Target, an RloB family protein from Bacteroidales: MKRSDRKKRSFKHGAGIAVIGEGPTEQYYLLSVQGLLSANVYPKVVKDGMDYLIARVEECIADGYDKIYCLIDMDNKSGQKEKAAYANFLRQYSGKQFKNRQTGGHTEVIVIENHPCLEIWFYYYFRLTTGLYSSYERVNPLKPELRKFLPEYEKRIEFFKKCGGLHQYLTSKGGSIETAVRNSKLSIAHHVDNPDGAFSEMCRLLESTDSHEAQ

Starting design, a 71-residue minibinder: MSRPLRRILIRALKLLEEAGDNDLEYHHRGRQYRLRRERDRDGDIVFTFTDEDSNRTYRFSDEEARRFLRE

The target's site combines a loop, Arg127 to Tyr133, with a helix bearing Arg182, Leu186 and His190, followed by Asn194 and Gly197. The binder lays its first strand along the loop and rests its first helix on Leu128 and Leu186. Residues numbered above 100 always belong to the target. All structures and binding outcomes here are computed predictions, not measurements.

## Positions 24 and 34

Problem: Binder Leu24, on the first strand, touches target Leu128, while Arg34, on the second, lies near the like charges of Arg127 and Lys148. Does mutating leucine 24 to methionine and arginine 34 to threonine reduce affinity?

Solution: Yes, predicted affinity falls sharply, and the starting design stays. No reliable bound arrangement emerges, and neither mutation can be blamed alone.

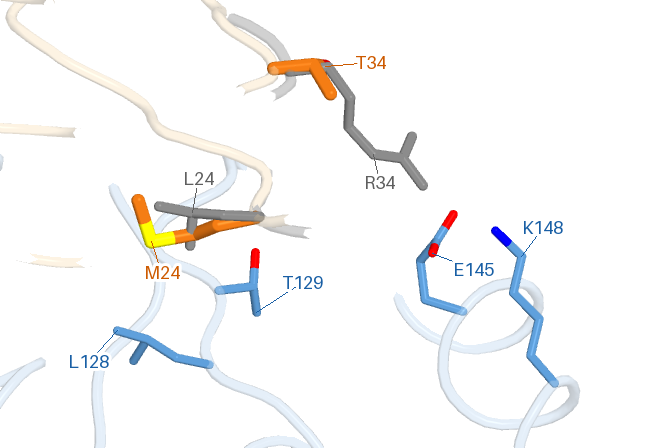
Leucine 24 to methionine and arginine 34 to threonine, old side chains gray and new orange, with target Leu128 and Lys148 in blue. The close-ups each come from a single predicted structure, whose polar contacts are dashed; only those that persist from model to model count as bonds in the text.

## Positions 24 and 27

Problem: Binder His27, on the first strand, touches target Gly131 and Leu132, and its backbone hydrogen-bonds to Thr130 and His190. What follows from histidine 27 to asparagine together with leucine 24 to asparagine, beside Leu128?

Solution: Predicted binding is greatly impaired. The binder finds no convincing placement, possibly because a polar amide suits Leu128 poorly, though this variant cannot separate the mutations.

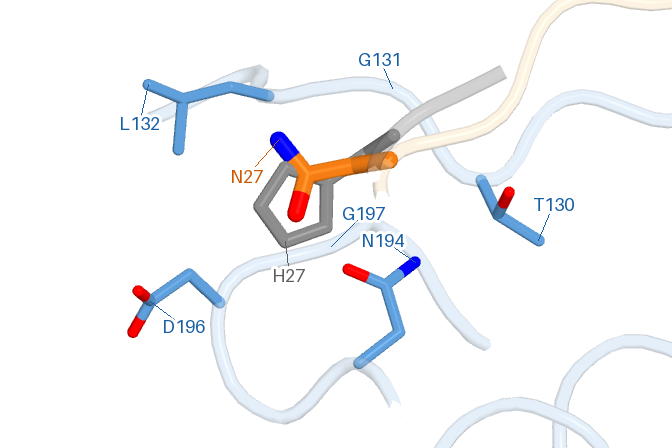
Histidine 27 to asparagine, near target Thr130, Gly131 and Leu132.

## Positions 29 and 32

Problem: Binder Arg29, in a loop, bonds through its backbone to target Asn194, and Gln32, on the second strand, touches Leu132. A colleague expects arginine 29 to asparagine with glutamine 32 to threonine to weaken binding. Do you agree?

Solution: The prediction agrees, by a wide margin. Asn29 only grazes Asn194 and Thr32 has no lasting contact, although binder Glu25 gains a hydrogen bond to Tyr133. Threonine may be too short to reach Leu132.

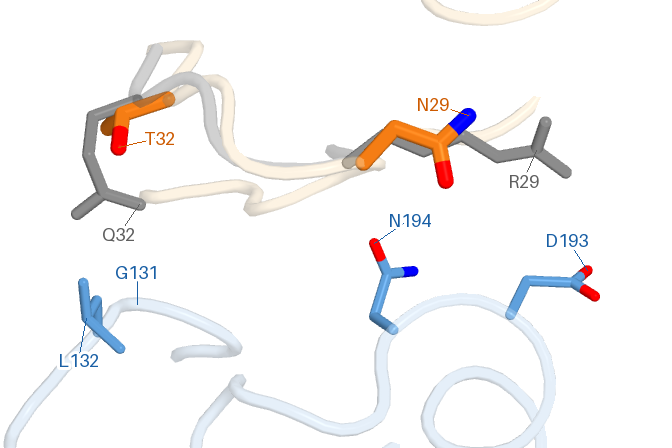
Arginine 29 to asparagine and glutamine 32 to threonine, near target Leu132 and Asn194.

## Positions 24 and 25

Problem: Binder Leu24 meets target Leu128, and Glu25 pairs backbones with Thr130. Does leucine 24 to phenylalanine with glutamate 25 to arginine make a stronger binder?

Solution: No, it is predicted to be much weaker. Phe24 additionally touches Thr129 and Thr130, and Arg25 adds backbone bonds, but binder Arg29 loses its bond to Asn194. The larger residues may shift the strand.

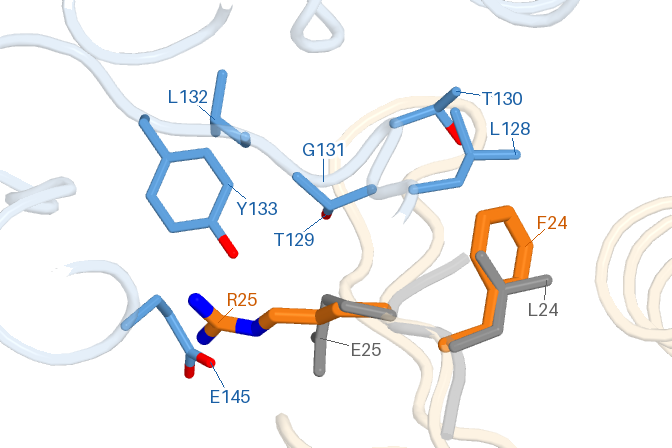
Leucine 24 to phenylalanine and glutamate 25 to arginine, along target Leu128 to Tyr133.

## Position 18

Problem: Binder Glu18, on the first helix, rests against target Leu186. After glutamate 18 to leucine, is binding more or less avid?

Solution: Apparently neither: modelled binding is about the same, and the mutation is set aside. Leu18 still meets Leu186, while binder His27 loses touch with Leu132.

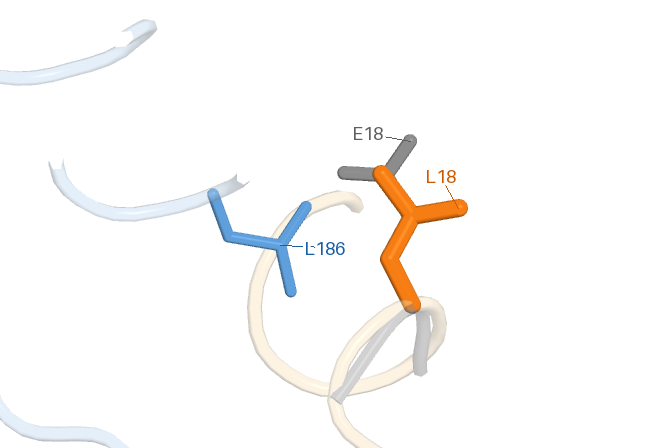
Glutamate 18 to leucine, beside target Leu186.

## Position 24

Problem: Binder Leu24 lies against target Leu128. Does leucine 24 to isoleucine reduce affinity?

Solution: Yes, computed affinity drops steeply. Ile24 still touches Leu128, while binder Leu15 gains contact with His190 and Ala19 loses a backbone bond to Arg182. Since even an isomer fares badly, leucine's shape probably matters.

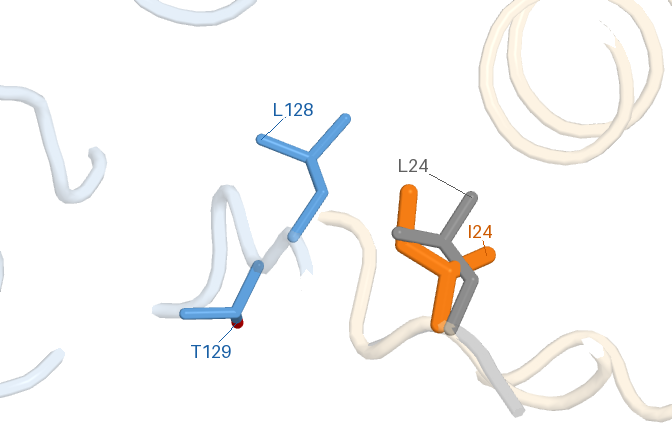
Leucine 24 to isoleucine, beside target Leu128 and Thr129.

## Position 21

Problem: Binder Asp21, in the loop after the first helix, touches target Arg127 and hydrogen-bonds to the Leu128 backbone. How would you characterise aspartate 21 to histidine?

Solution: Predicted binding is severely impaired. His21 keeps both contacts and binder Arg11 gains a salt bridge to Asp193, but Ala19 loses its Arg182 bond. A small, negative side chain may better suit the positive Arg127.

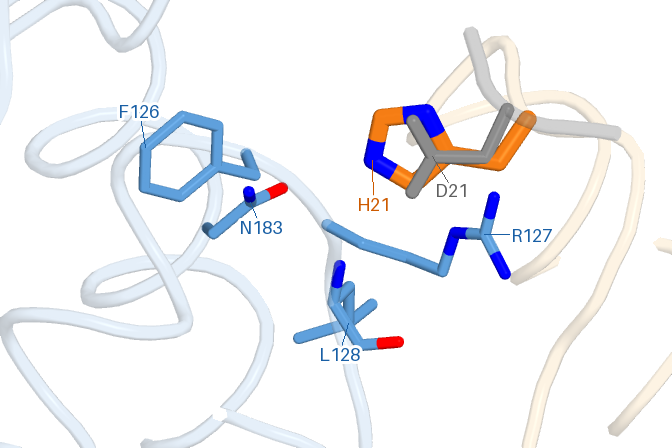
Aspartate 21 to histidine, near target Arg127 and Leu128.

## Position 27

Problem: Binder His27 lies against target Gly131 and Leu132. Is a colleague justified in thinking that histidine 27 to asparagine, alone, weakens binding?

Solution: No, predicted binding is stronger, and this becomes the best design so far. Asn27 keeps the backbone bonds to Thr130 and His190 and nestles against Thr130, Leu132 and Gly197, perhaps fitting better because it is smaller. This points to Asn24 as the liability in the earlier pairing.

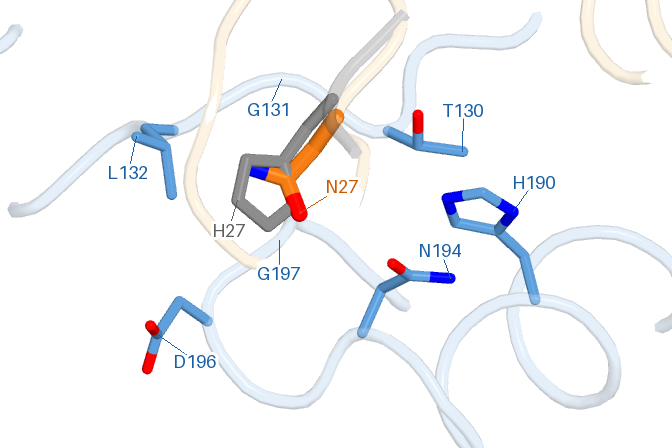
Histidine 27 to asparagine, among target Thr130, Leu132, His190 and Gly197.

## Positions 18 and 23

Problem: Binder Glu18 touches target Leu186, and Asp23, on the first strand, forms a salt bridge with Arg127. Does glutamate 18 to tryptophan with aspartate 23 to glutamine beat the best design so far?

Solution: No, modelled binding is far weaker. Trp18 stays on Leu186, while Gln23 merely brushes Arg127 and Leu128. Tryptophan's bulk may be the trouble, but it is not tested alone.

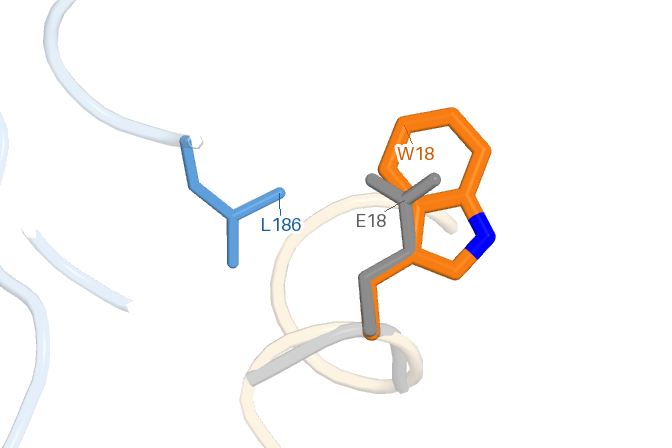
Glutamate 18 to tryptophan, beside target Leu186.

## Positions 23 and 25

Problem: Binder Asp23 pairs with target Arg127, and Glu25 now bonds to the Thr130 and Gly131 backbones. After aspartate 23 to leucine and glutamate 25 to serine, is binding tighter or looser?

Solution: Predicted binding looks unchanged, and neither is kept. Leu23 leans on Arg127, and Ser25 retains the Thr130 backbone bonds. The salt bridge seems replaceable, perhaps by contact with arginine's hydrocarbon stem.

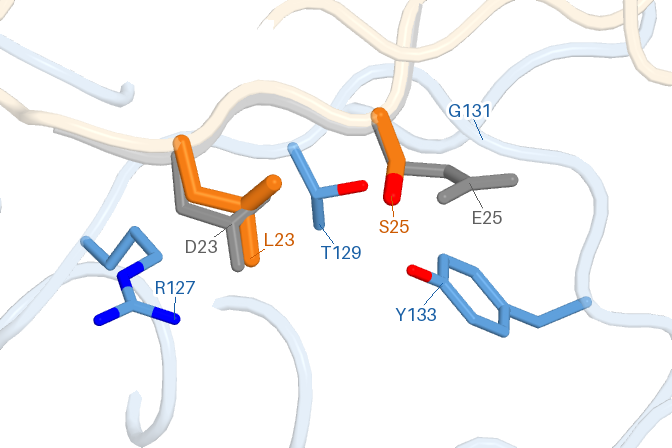
Aspartate 23 to leucine and glutamate 25 to serine, near target Arg127, Thr129 and Gly131.

## Positions 19 and 27

Problem: Binder Ala19, on the first helix, touches target Leu128 and bonds through its backbone to Arg182; Asn27 meets Thr130, Leu132 and Gly197. Does alanine 19 to glutamate with asparagine 27 to aspartate reduce affinity?

Solution: Yes, expected affinity falls greatly, with no dependable complex. Either new charge may be costly to bury.

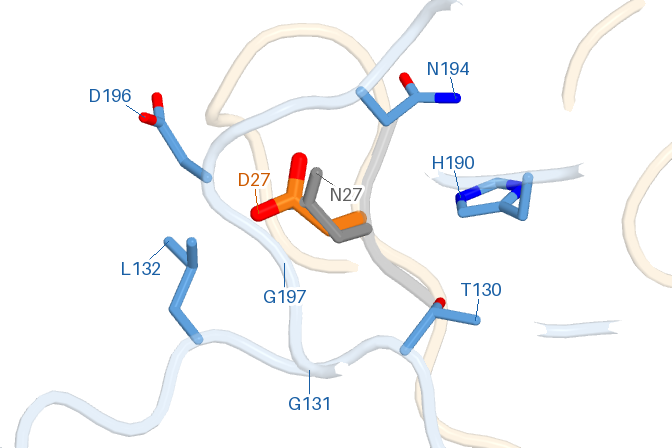
Asparagine 27 to aspartate, overlaid on the earlier design's pose, near target Thr130, Leu132 and Asp196.

## Position 21 again

Problem: Binder Asp21 contacts target Arg127 and the Leu128 backbone. What is the outcome of aspartate 21 to proline?

Solution: Computed binding is badly impaired, and the binder's placement becomes uncertain. Proline removes the charge, cannot donate a backbone hydrogen bond, and may distort the loop.

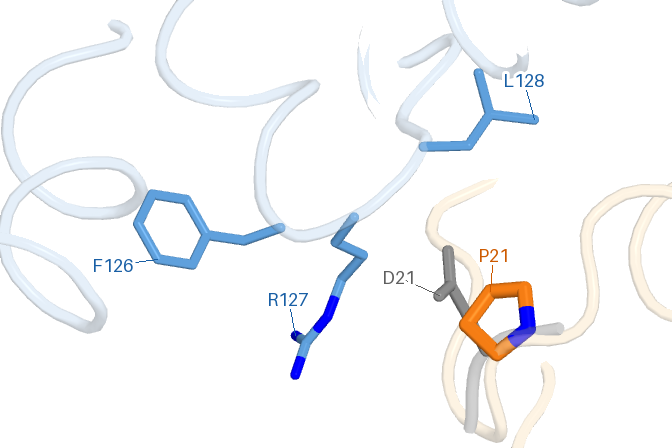
Aspartate 21 to proline, near target Phe126, Arg127 and Leu128.

## Position 19

Problem: Binder Ala19 sits by target Leu128 and Arg182. A colleague suspects that alanine 19 to lysine binds more poorly. What is your opinion?

Solution: The prediction supports the colleague: binding is far poorer, with no settled arrangement. Lysine probably crowds a tight spot and brings positive charge near Arg182.

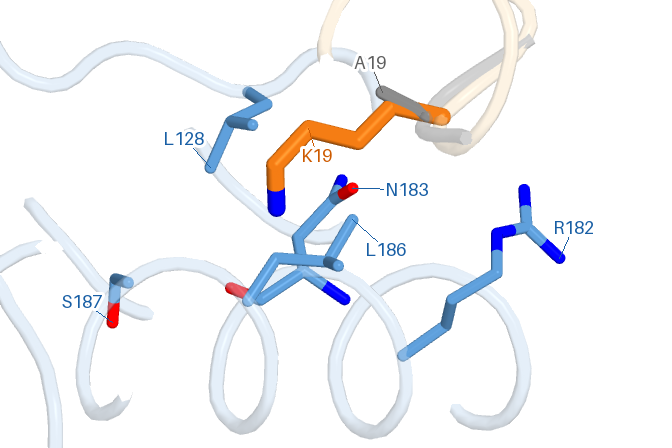
Alanine 19 to lysine, overlaid on the earlier design's pose, near target Leu128, Arg182 and Leu186.

## Positions 18 and 32

Problem: Binder Glu18 touches target Leu186; Gln32 now touches Gly131 and Leu132 and bonds to the latter's backbone. Is glutamate 18 to leucine with glutamine 32 to glutamate stronger than the best design so far?

Solution: Yes, it is predicted to be stronger, and both mutations are carried forward. Leu18 stays on Leu186 and Glu32 keeps the Leu132 contacts. Binder Glu25 gains hydrogen bonds to Thr129 and Tyr133, while Asn27 leaves Gly197. Leu18 alone makes little difference in the starting design, so the gain may come from Glu32 or the combination.

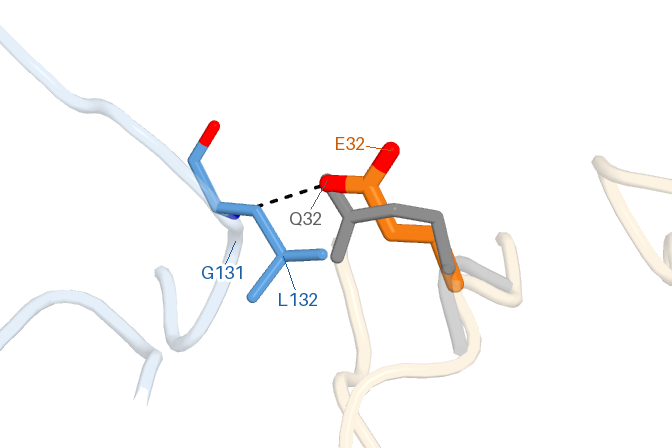
Glutamine 32 to glutamate, beside target Gly131 and Leu132.

## Position 29

Problem: Binder Arg29 hydrogen-bonds to target Asn194. After arginine 29 to lysine, is binding more or less avid?

Solution: Neither, by prediction, and arginine stays. Lys29 makes the same backbone bond, and its similar length and charge may preserve the loop's shape.

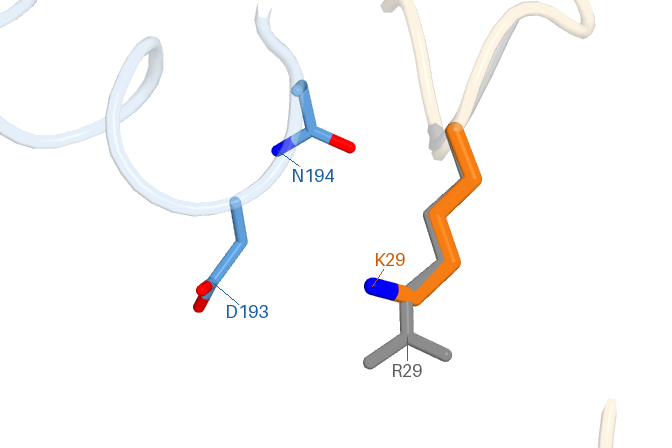
Arginine 29 to lysine, near target Asp193 and Asn194.

## Positions 44 and 68

Problem: Binder Asp44, on the third strand, and Phe68, on the second helix, make no persistent target contact. Does aspartate 44 to arginine with phenylalanine 68 to tyrosine reduce affinity?

Solution: No, modelled affinity is about level, and neither is adopted. Both remain outside the interface, which probably explains it.

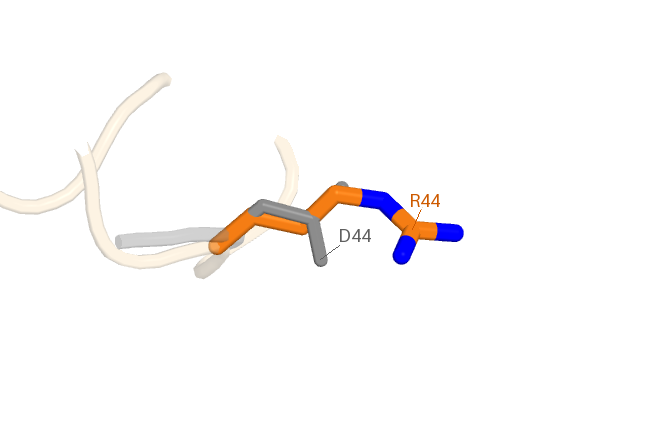
Aspartate 44 to arginine, with no target residue near enough to draw.

## Positions 18 and 19

Problem: Binder Leu18 and Ala19 rest on target Leu186 and Leu128, respectively. How would you characterise leucine 18 to tryptophan with alanine 19 to tryptophan?

Solution: Predicted binding is heavily impaired, and no credible complex forms. Two large rings may keep the helix from seating.

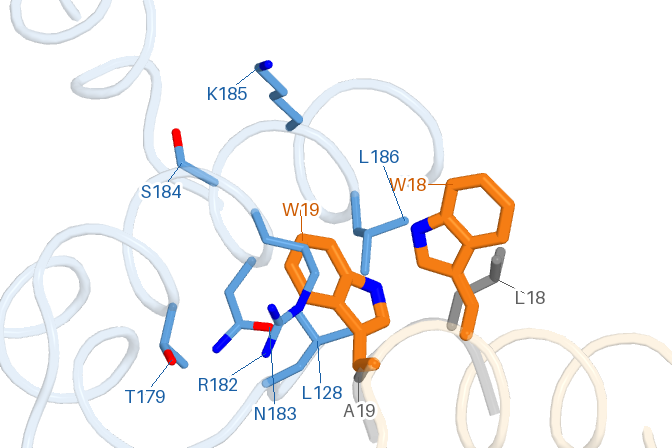
Leucine 18 and alanine 19 to tryptophan, overlaid on the earlier design's pose, near target Leu128, Arg182 and Leu186.

## Positions 21 and 25

Problem: Binder Asp21 touches target Arg127 and bonds to Leu128, while Glu25 bonds to Thr129, Thr130 and Tyr133. Does aspartate 21 to methionine with glutamate 25 to serine bind more poorly, as a colleague thinks?

Solution: Yes, far more poorly in the prediction. Met21 touches Arg127 and Leu128 without the hydrogen bond, and Ser25 keeps only the Thr130 backbone bonds. Ser25 is tolerated in an earlier pairing, so losing Asp21 seems the likelier cause.

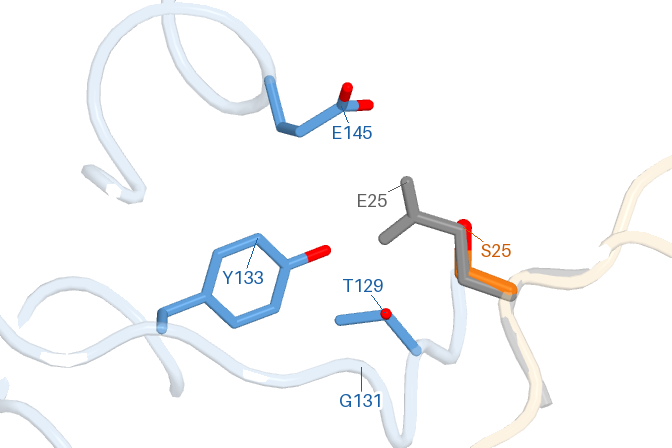
Glutamate 25 to serine, near target Thr129, Tyr133 and Glu145.

## What the target wants

The best design overall: MSRPLRRILIRALKLLELAGDNDLEYNHRGREYRLRRERDRDGDIVFTFTDEDSNRTYRFSDEEARRFLRE

It carries glutamate 18 to leucine, histidine 27 to asparagine and glutamine 32 to glutamate. It is predicted to bind far better than the start, through a confidently modelled interface.

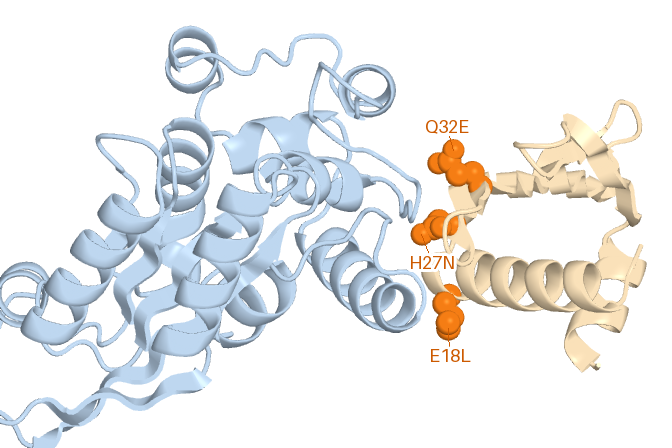
The final complex, target pale blue and binder pale orange, with mutated side chains as orange spheres.

The predictions favor a binder whose backbone bonds to target Thr130, His190 and Asn194 through positions 25, 27 and 29. Around target Leu128 and Leu186, where binder Leu15 also sits, they favor a small Ala19 and specifically leucine at 24, with leucine or glutamate acceptable at 18. They prefer Asp21 beside Arg127, a compact, neutral Asn27, and a side chain at 32 that reaches Leu132, as glutamate does.

Binder positions 23 and 25 appear more forgiving, and 29 accepts lysine. The predictions discourage replacing Asp21 or Leu24 and putting bulk or charge at 19. Tryptophan at 18 and aspartate at 27 also look risky, though each appears only in paired mutations.